The target is a response regulatory domain-containing protein from Sphingobacterium, with this sequence: MHQHTLIVDDNRLNHFILDFLLRNSNSEIQPISYYNGFEVIEKLKQSDGPQEKFLIFLDINMPVINGWQVLEFIEESDLLENIKVIILTSEVTPQIKNRAFSYNSVINFVEKPINKEKIMELIDCE

The starting binder is a 120-residue nanobody: QVQLQESGGGLVQAGGSLRLSCAASGSIFSILAMGWYRQAPGKEREQVAGISSGGEIKYADSVKGRFTISRDNDTVYLQMNSLKPEDTAVYYCAALVILDRRTGRRDLYWGQGTQVTVSS

This is the structural model for those sequences.
């Protein structure tokens, strides 16, 4: 079983914070950073089929290809069963949360900033 | 089948300009976003610029103020001014499209690339 942890956010500071928290919570986690929707979609298309699983920390608010468009790609993908998404965003409303959970890949919705205790909770519930 | 075809690359002296274009063709319901990436020898591919169907634009910091992305229907352009030797790379067009209205199936396509060489 090969699990890949991806961080998808256009803000580099968010990557530093989350990468640090993930690595300190489980040293076997080696997150891979993507800074736009094009990059992450390309990575997912290159997947080696059912042997690869993905846990994606996804920001909604990205320019050009936003997180919703990434979720729509995943929803119609042959990889849907292998992809789990945690939405990580600073813009939290009930409407946004309800929309996020309408996608079958989404397993959690978390407000930024995230801390170590919340990260431990998220990766243990996997 | 969707195809992306780039043109406009070539050799230019530092300080010069080039205009790249990329046309998408094939069975496409709609194009959600188009963009330009580049890959220099020995380096990873990097985003240069992107444009959404709604007109939202993003540039890499290294090209901001020098490059301009624009789109006309299924064709995306990259106007590259004040070129520097470090802009030398193969430039790739990319597009995220909806293939089928009924299913909403999305897919990402790349062009074959066009060489841009900037001499000092």
């Amino acid at each position: 079983m090969h699990q890949h942890t991806l961080i998808v956010d256009d803000n580099r500071l968010n990557h530093f914070i989350l990468d640090f928290l993930l690595r300190n919570s489980n040293s076997e986690i080696q997150p891979i950073s993507y800074y736009n929707g094009f990059e992450v979609i390309e990575k997912l298309k290159q997947s080696d089929g059912p042997q690869e699983k993905f846990l994606i920390f996804l920001d909604i608010n990205m320019p050009v290809i936003n997180g919703w468009q990434v979720l729509e790609f995943i929803e119609e993908s042959d990889l849907l069963e292998n992809i789990k998404v945690i939405i990580l965003t600073s813009e939290v409303t009930p409407q946004i949360k309800n929309r996020a959970f309408s996608y079958n890949s989404v397993i959690n919705f978390v407000e930024k900033p995230i801390n170590k205790e919340k990260i431990m909770e998220l990766i243990d519930c996997e | 089948q969707v195809q992306l075809q780039e043109s406009g690359g070539g050799l230019v002296q530092a300080g010069g300009s080039l205009r790249l274009s990329c046309a998408a063709s094939g069975s496409i319901f709609s194009i959600l976003a188009m963009g330009w990436y580049r890959q220099a020898p020995g380096k990873e591919r990097e985003q240069v610029a992107g444009i959404s169907s709604g007109g939202e634009i993003k540039y890499a910091d290294s090209v901001k103020g020098r490059f301009t992305i624009s789109r006309d229907n299924d064709t995306v352009y990259l106007q590259m001014n004040s070129l520097k030797p470090e802009d030398t790379a193969v430039y790739y067009c990319a597009a995220l499209v909806i293939l089928d209205r009924r299913t909403g199936r999305r897919d990402l396509y790349w062009g074959q690339g066009t060489q841009v060489t900037v001499s000092s």

The site combines a hydrophobic patch (target Phe38, Ile41, Pro63, Val64, Ile65 and Phe73) with polar and charged residues, including Asn36, Glu39, Glu42, Lys45, Gln69, Glu72 and Glu76. The nanobody meets it with its three CDR loops and with framework residues Tyr37, Gln47 and Trp110. Numbering runs sequentially along each chain and follows no antibody scheme. Every structure and binding effect here is computed, not measured.

The first variant, A33V, enlarges a CDR1 alanine that rests against target Phe38 and Ile65. After this replacement, the binder is predicted to hold on far more loosely than the starting design. No reliable bound arrangement emerges, perhaps because the space fits a methyl group but not a branched side chain.

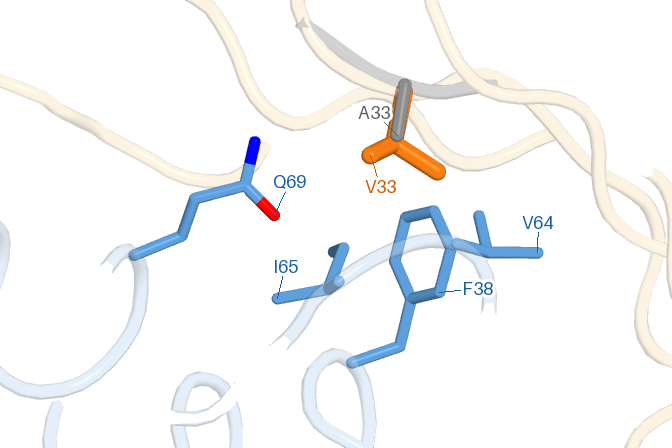
A33V overlaid on the earlier pose, with the old side chain gray, the new one orange, and target Phe38, Val64, Ile65 and Gln69 blue. Here and below, any dashes link polar atoms that lie close in one sampled model; the text goes by what most predictions agree on, which may be fewer bonds.

L96K/R106M changes two CDR3 residues: Leu96 lies against target Ile41 and Ile65, while Arg106 touches target Phe73 and forms a salt bridge with Glu72. The pair greatly weakens predicted affinity, and the binder's placement becomes uncertain. Burying a charge among hydrophobic residues and removing a salt bridge could each be costly.

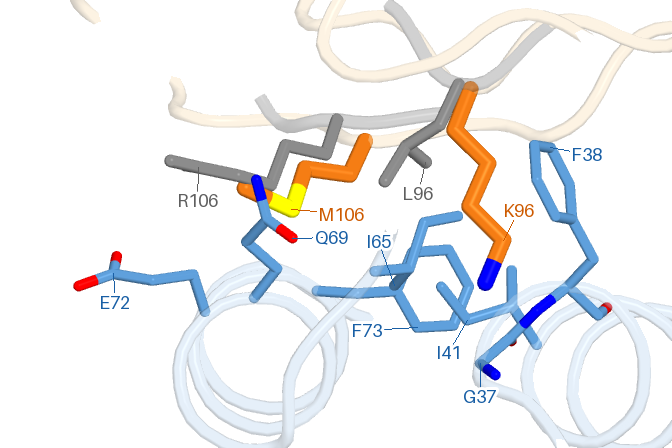
L96K/R106M overlaid on the earlier pose, near target Ile41, Ile65, Glu72 and Phe73.

E56D/R106Y replaces the same arginine and shortens CDR2's Glu56, which contacts target Pro63 and hydrogen-bonds to the backbone of Val64. Binding is expected to fall sharply relative to the running best. There is no dependable complex to inspect, but aspartate may have too little reach, and tyrosine lacks the charge to pair with target Glu72.

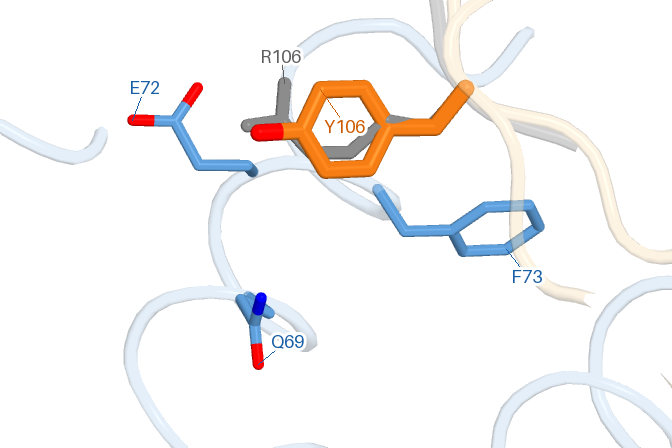
R106Y beside target Gln69, Glu72 and Phe73.

L32F/I57P/L96I alters all three loops. Binder Leu32 and Ile57 only graze target Gln69 and Val64, respectively, while Leu96 sits on the hydrophobic patch. The computed verdict is strongly destabilizing for binding, with no well-defined docking. Added bulk, a proline-constrained backbone or altered branching could be responsible.

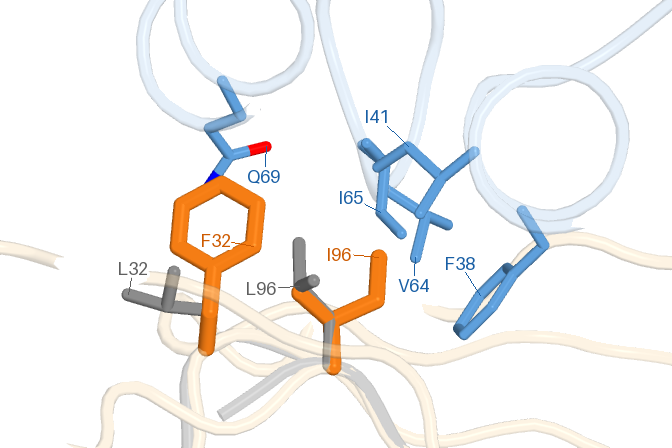
L32F and L96I overlaid on the earlier pose, with target Phe38, Ile41, Ile65 and Gln69.

M34L/R106K/D107Y changes CDR1's Met34, which brushes target Phe38, and the binder's salt-bridge partners for target Glu72 and Lys45, Arg106 and Asp107. It would seem to leave predicted affinity far lower. The new contacts cannot be trusted, though losing the negative charge opposite Lys45 is one plausible contributor.

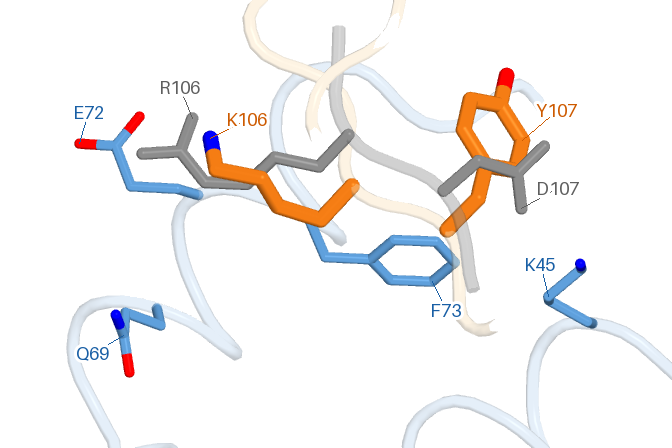
R106K and D107Y overlaid on the earlier pose, with target Lys45, Glu72 and Phe73.

D100S removes a charge from CDR3 at a position with no lasting target contact. In the prediction, it seems not to matter for binding, so the starting design remains the running best. The serine also stays out of the interface. Binder Arg106 gains a salt bridge to target Glu76, with no evident net benefit.

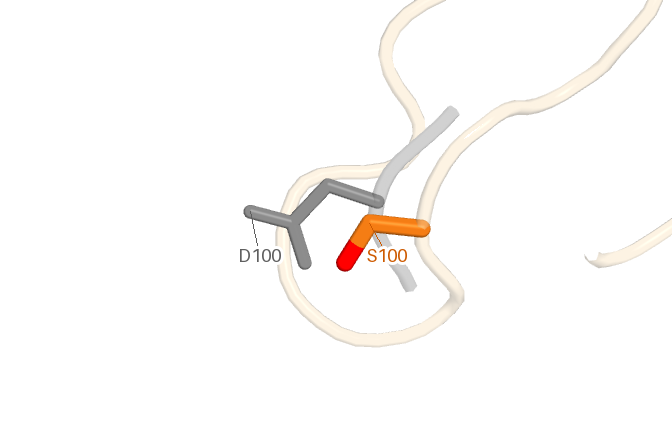
D100S, with no target residue near enough to draw.

M34S puts a small polar residue in place of the methionine at the edge of target Phe38. The modelled binder holds on about as tightly as the running best, and the replacement is not kept. Serine lightly touches target Phe38 and Val64, while binder Trp110 loses its hydrogen bond to target Glu42. The methionine appears dispensable.

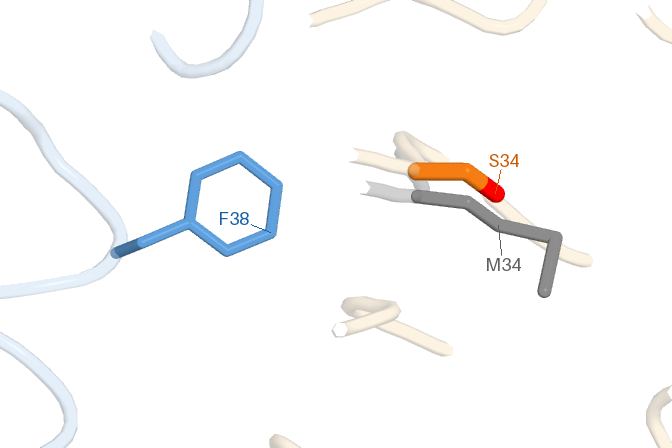
M34S next to target Phe38.

R105P replaces a CDR3 arginine that makes only glancing contact with target Glu76. It improves predicted affinity and becomes the running best. Proline itself hardly meets Glu76, but its neighbour Arg106 now engages that glutamate through both a salt bridge and a backbone hydrogen bond. Because proline restricts the backbone, it may hold the loop in a shape that presents Arg106 well.

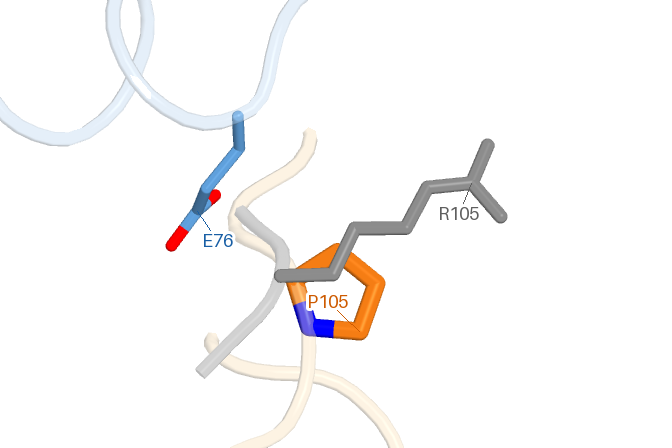
R105P next to target Glu76.

On top of R105P comes G50D/A94V. CDR2's Gly50 skims target Val64, and CDR3's Ala94 sits against target Phe38. Binding is expected to increase, and both replacements are carried forward. Asp50 now presses against Phe38 and Val64, and Val94 keeps the Phe38 contact. Binder Tyr37 gains a hydrogen bond to target Glu39, while binder Gln47 loses one to target Asn36. Fuller packing around the aromatic ring may explain the gain, though neither replacement is tested alone.

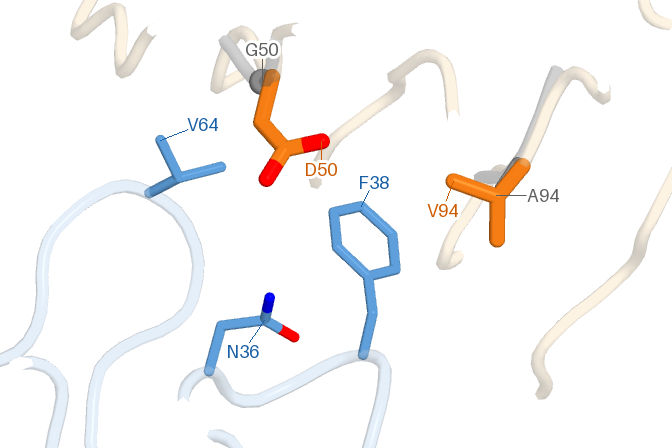
G50D/A94V with target Asn36, Phe38 and Val64.

E56I/I57L/R106Y changes two CDR2 residues beside target Val64, along with the arginine that now pairs with target Glu72 and Glu76. The combination is computed to be strongly destabilizing for binding, and it yields no credible placement. Isoleucine cannot make a side-chain hydrogen bond and tyrosine cannot supply the salt bridges, so two parts of the interface may suffer at once.

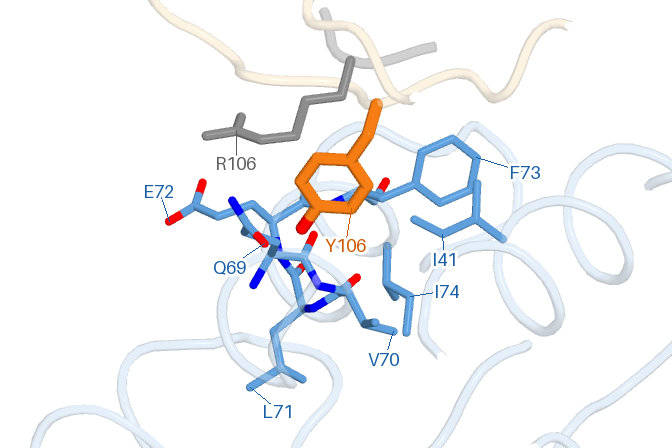
R106Y overlaid on the earlier pose, near target Gln69, Glu72 and Phe73.

E56D/K58L/D107N involves binder Glu56 and Lys58, both in contact with target Pro63, and Asp107, the partner of target Lys45. Predicted affinity appears to end up far lower. Leu58 still meets Pro63, but Asp56 touches target Val64 without the hydrogen bond to its backbone. Asn107 offers Lys45 a hydrogen bond instead of a salt bridge, and binder Tyr37 loses its bond to target Glu39. The polar losses probably matter, though their shares are unknown.

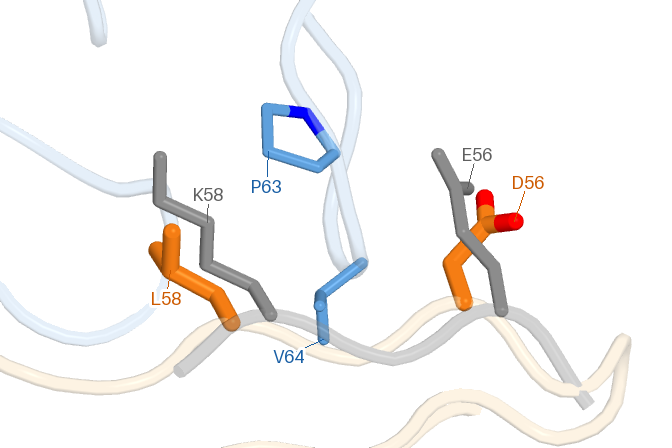
E56D and K58L beside target Pro63 and Val64.

R106K, on its own, exchanges one positive residue for another opposite target Glu72 and Glu76. It seems to hurt modelled binding. Lysine retains the packing, the salt bridges and the backbone hydrogen bond, so the contacts do not explain the drop. Arginine's broad, flat guanidinium group may simply fit the glutamates better.

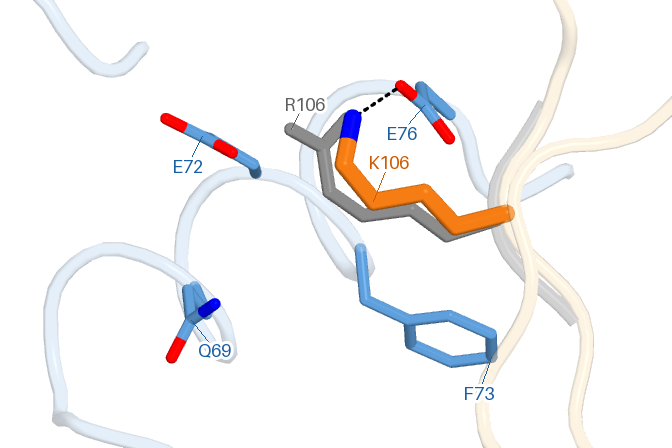
R106K with target Gln69, Glu72, Phe73 and Glu76.

M34S/R106K combines that exchange with shrinking the methionine near target Phe38. This binder is predicted to grip more loosely than the running best. Ser34 still brushes Phe38, and Lys106 keeps its polar links but no longer nestles against target Glu72. Given the earlier single replacements, lysine is the likelier cause.

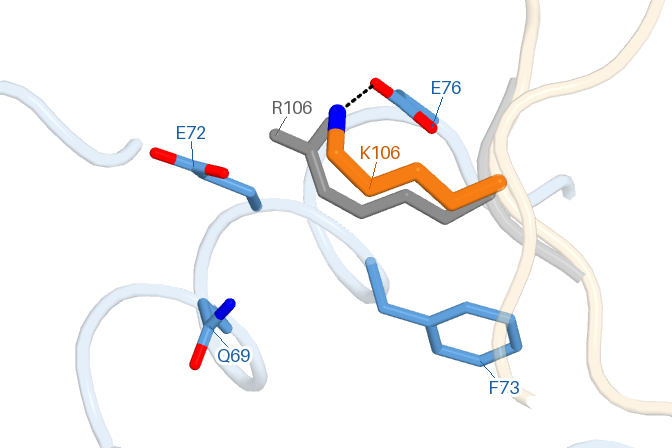
R106K in the paired variant, with target Gln69, Glu72, Phe73 and Glu76.

D107L places a hydrophobic side chain where the binder's aspartate pairs with target Lys45. It greatly weakens predicted affinity. Leucine finds no stable target contact, and the hydrogen bond from binder Tyr37 to target Glu39 disappears. The negative charge probably matters, which also fits the variants carrying tyrosine or asparagine here.

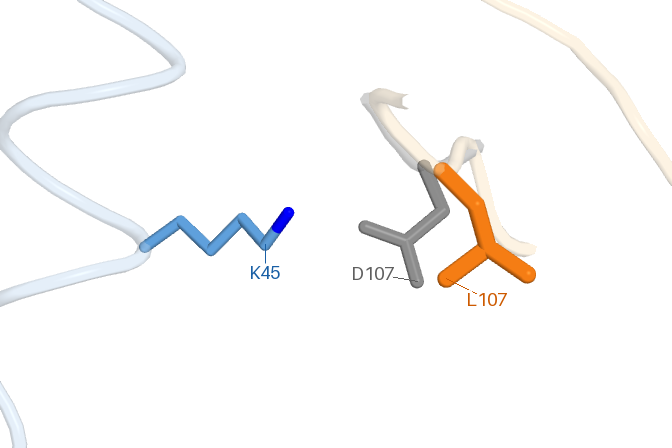
D107L beside target Lys45.

M34S/D50G/D100S trims Met34 near target Phe38, restores glycine where Asp50 meets target Phe38 and Val64, and replaces Asp100 outside the interface. Binding is expected to increase, making this the running best. Ser34 grazes Phe38 and Val64, Gly50 just reaches Val64, and Ser100 has no lasting contact. Binder Gln47 regains its hydrogen bond to target Asn36, possibly because glycine leaves it room. Each serine was neutral alone in the starting design, but the gain here cannot be assigned to one replacement.

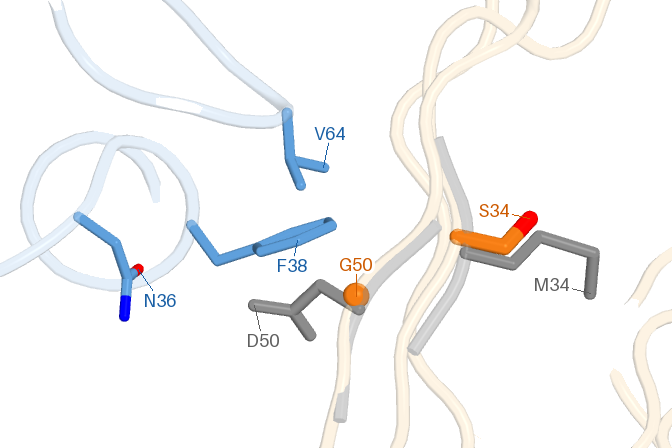
D50G and M34S with target Asn36, Phe38 and Val64.

That design is the best overall. It carries M34S/A94V/D100S/R105P, has a confidently modelled interface, and is predicted to bind far better than the start.

Its sequence is: QVQLQESGGGLVQAGGSLRLSCAASGSIFSILASGWYRQAPGKEREQVAGISSGGEIKYADSVKGRFTISRDNDTVYLQMNSLKPEDTAVYYCVALVILSRRTGPRDLYWGQGTQVTVSS

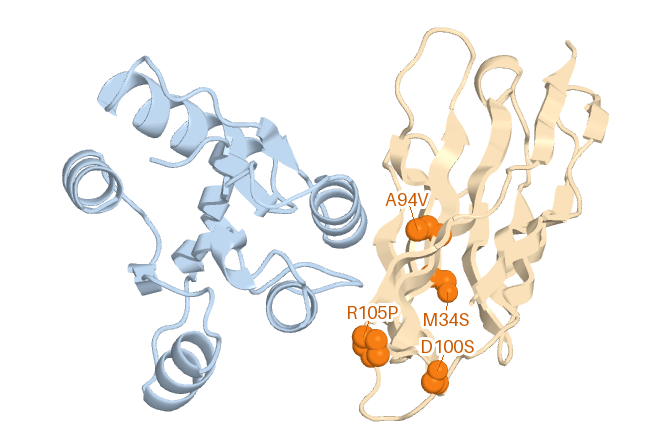
The final complex, with the target pale blue, the binder pale orange, and side chains that differ from the start as orange spheres.

For this target, the predictions favor closely fitted nonpolar side chains over Phe38, Ile41 and Ile65, supplied by binder Ala33, Val94, Leu96 and Leu108. Hydrogen bonds surround that core: binder Tyr37 and Gln47 reach target Asn36, Tyr37 also reaches Glu39, and Trp110 reaches Glu42. Binder Ser52, Glu56 and Lys58 cover the target's Pro63–Val64 loop, with the glutamate bonding to its backbone.

In CDR3, they favor complementary charges: aspartate at 107 for target Lys45, and arginine at 106 for target Glu72 and Glu76, with proline just before it. The clearest things to avoid are valine at binder position 33, lysine at 106 and leucine at 107. Replacements at 56 and 96 also look risky, although they appear only in combination with others.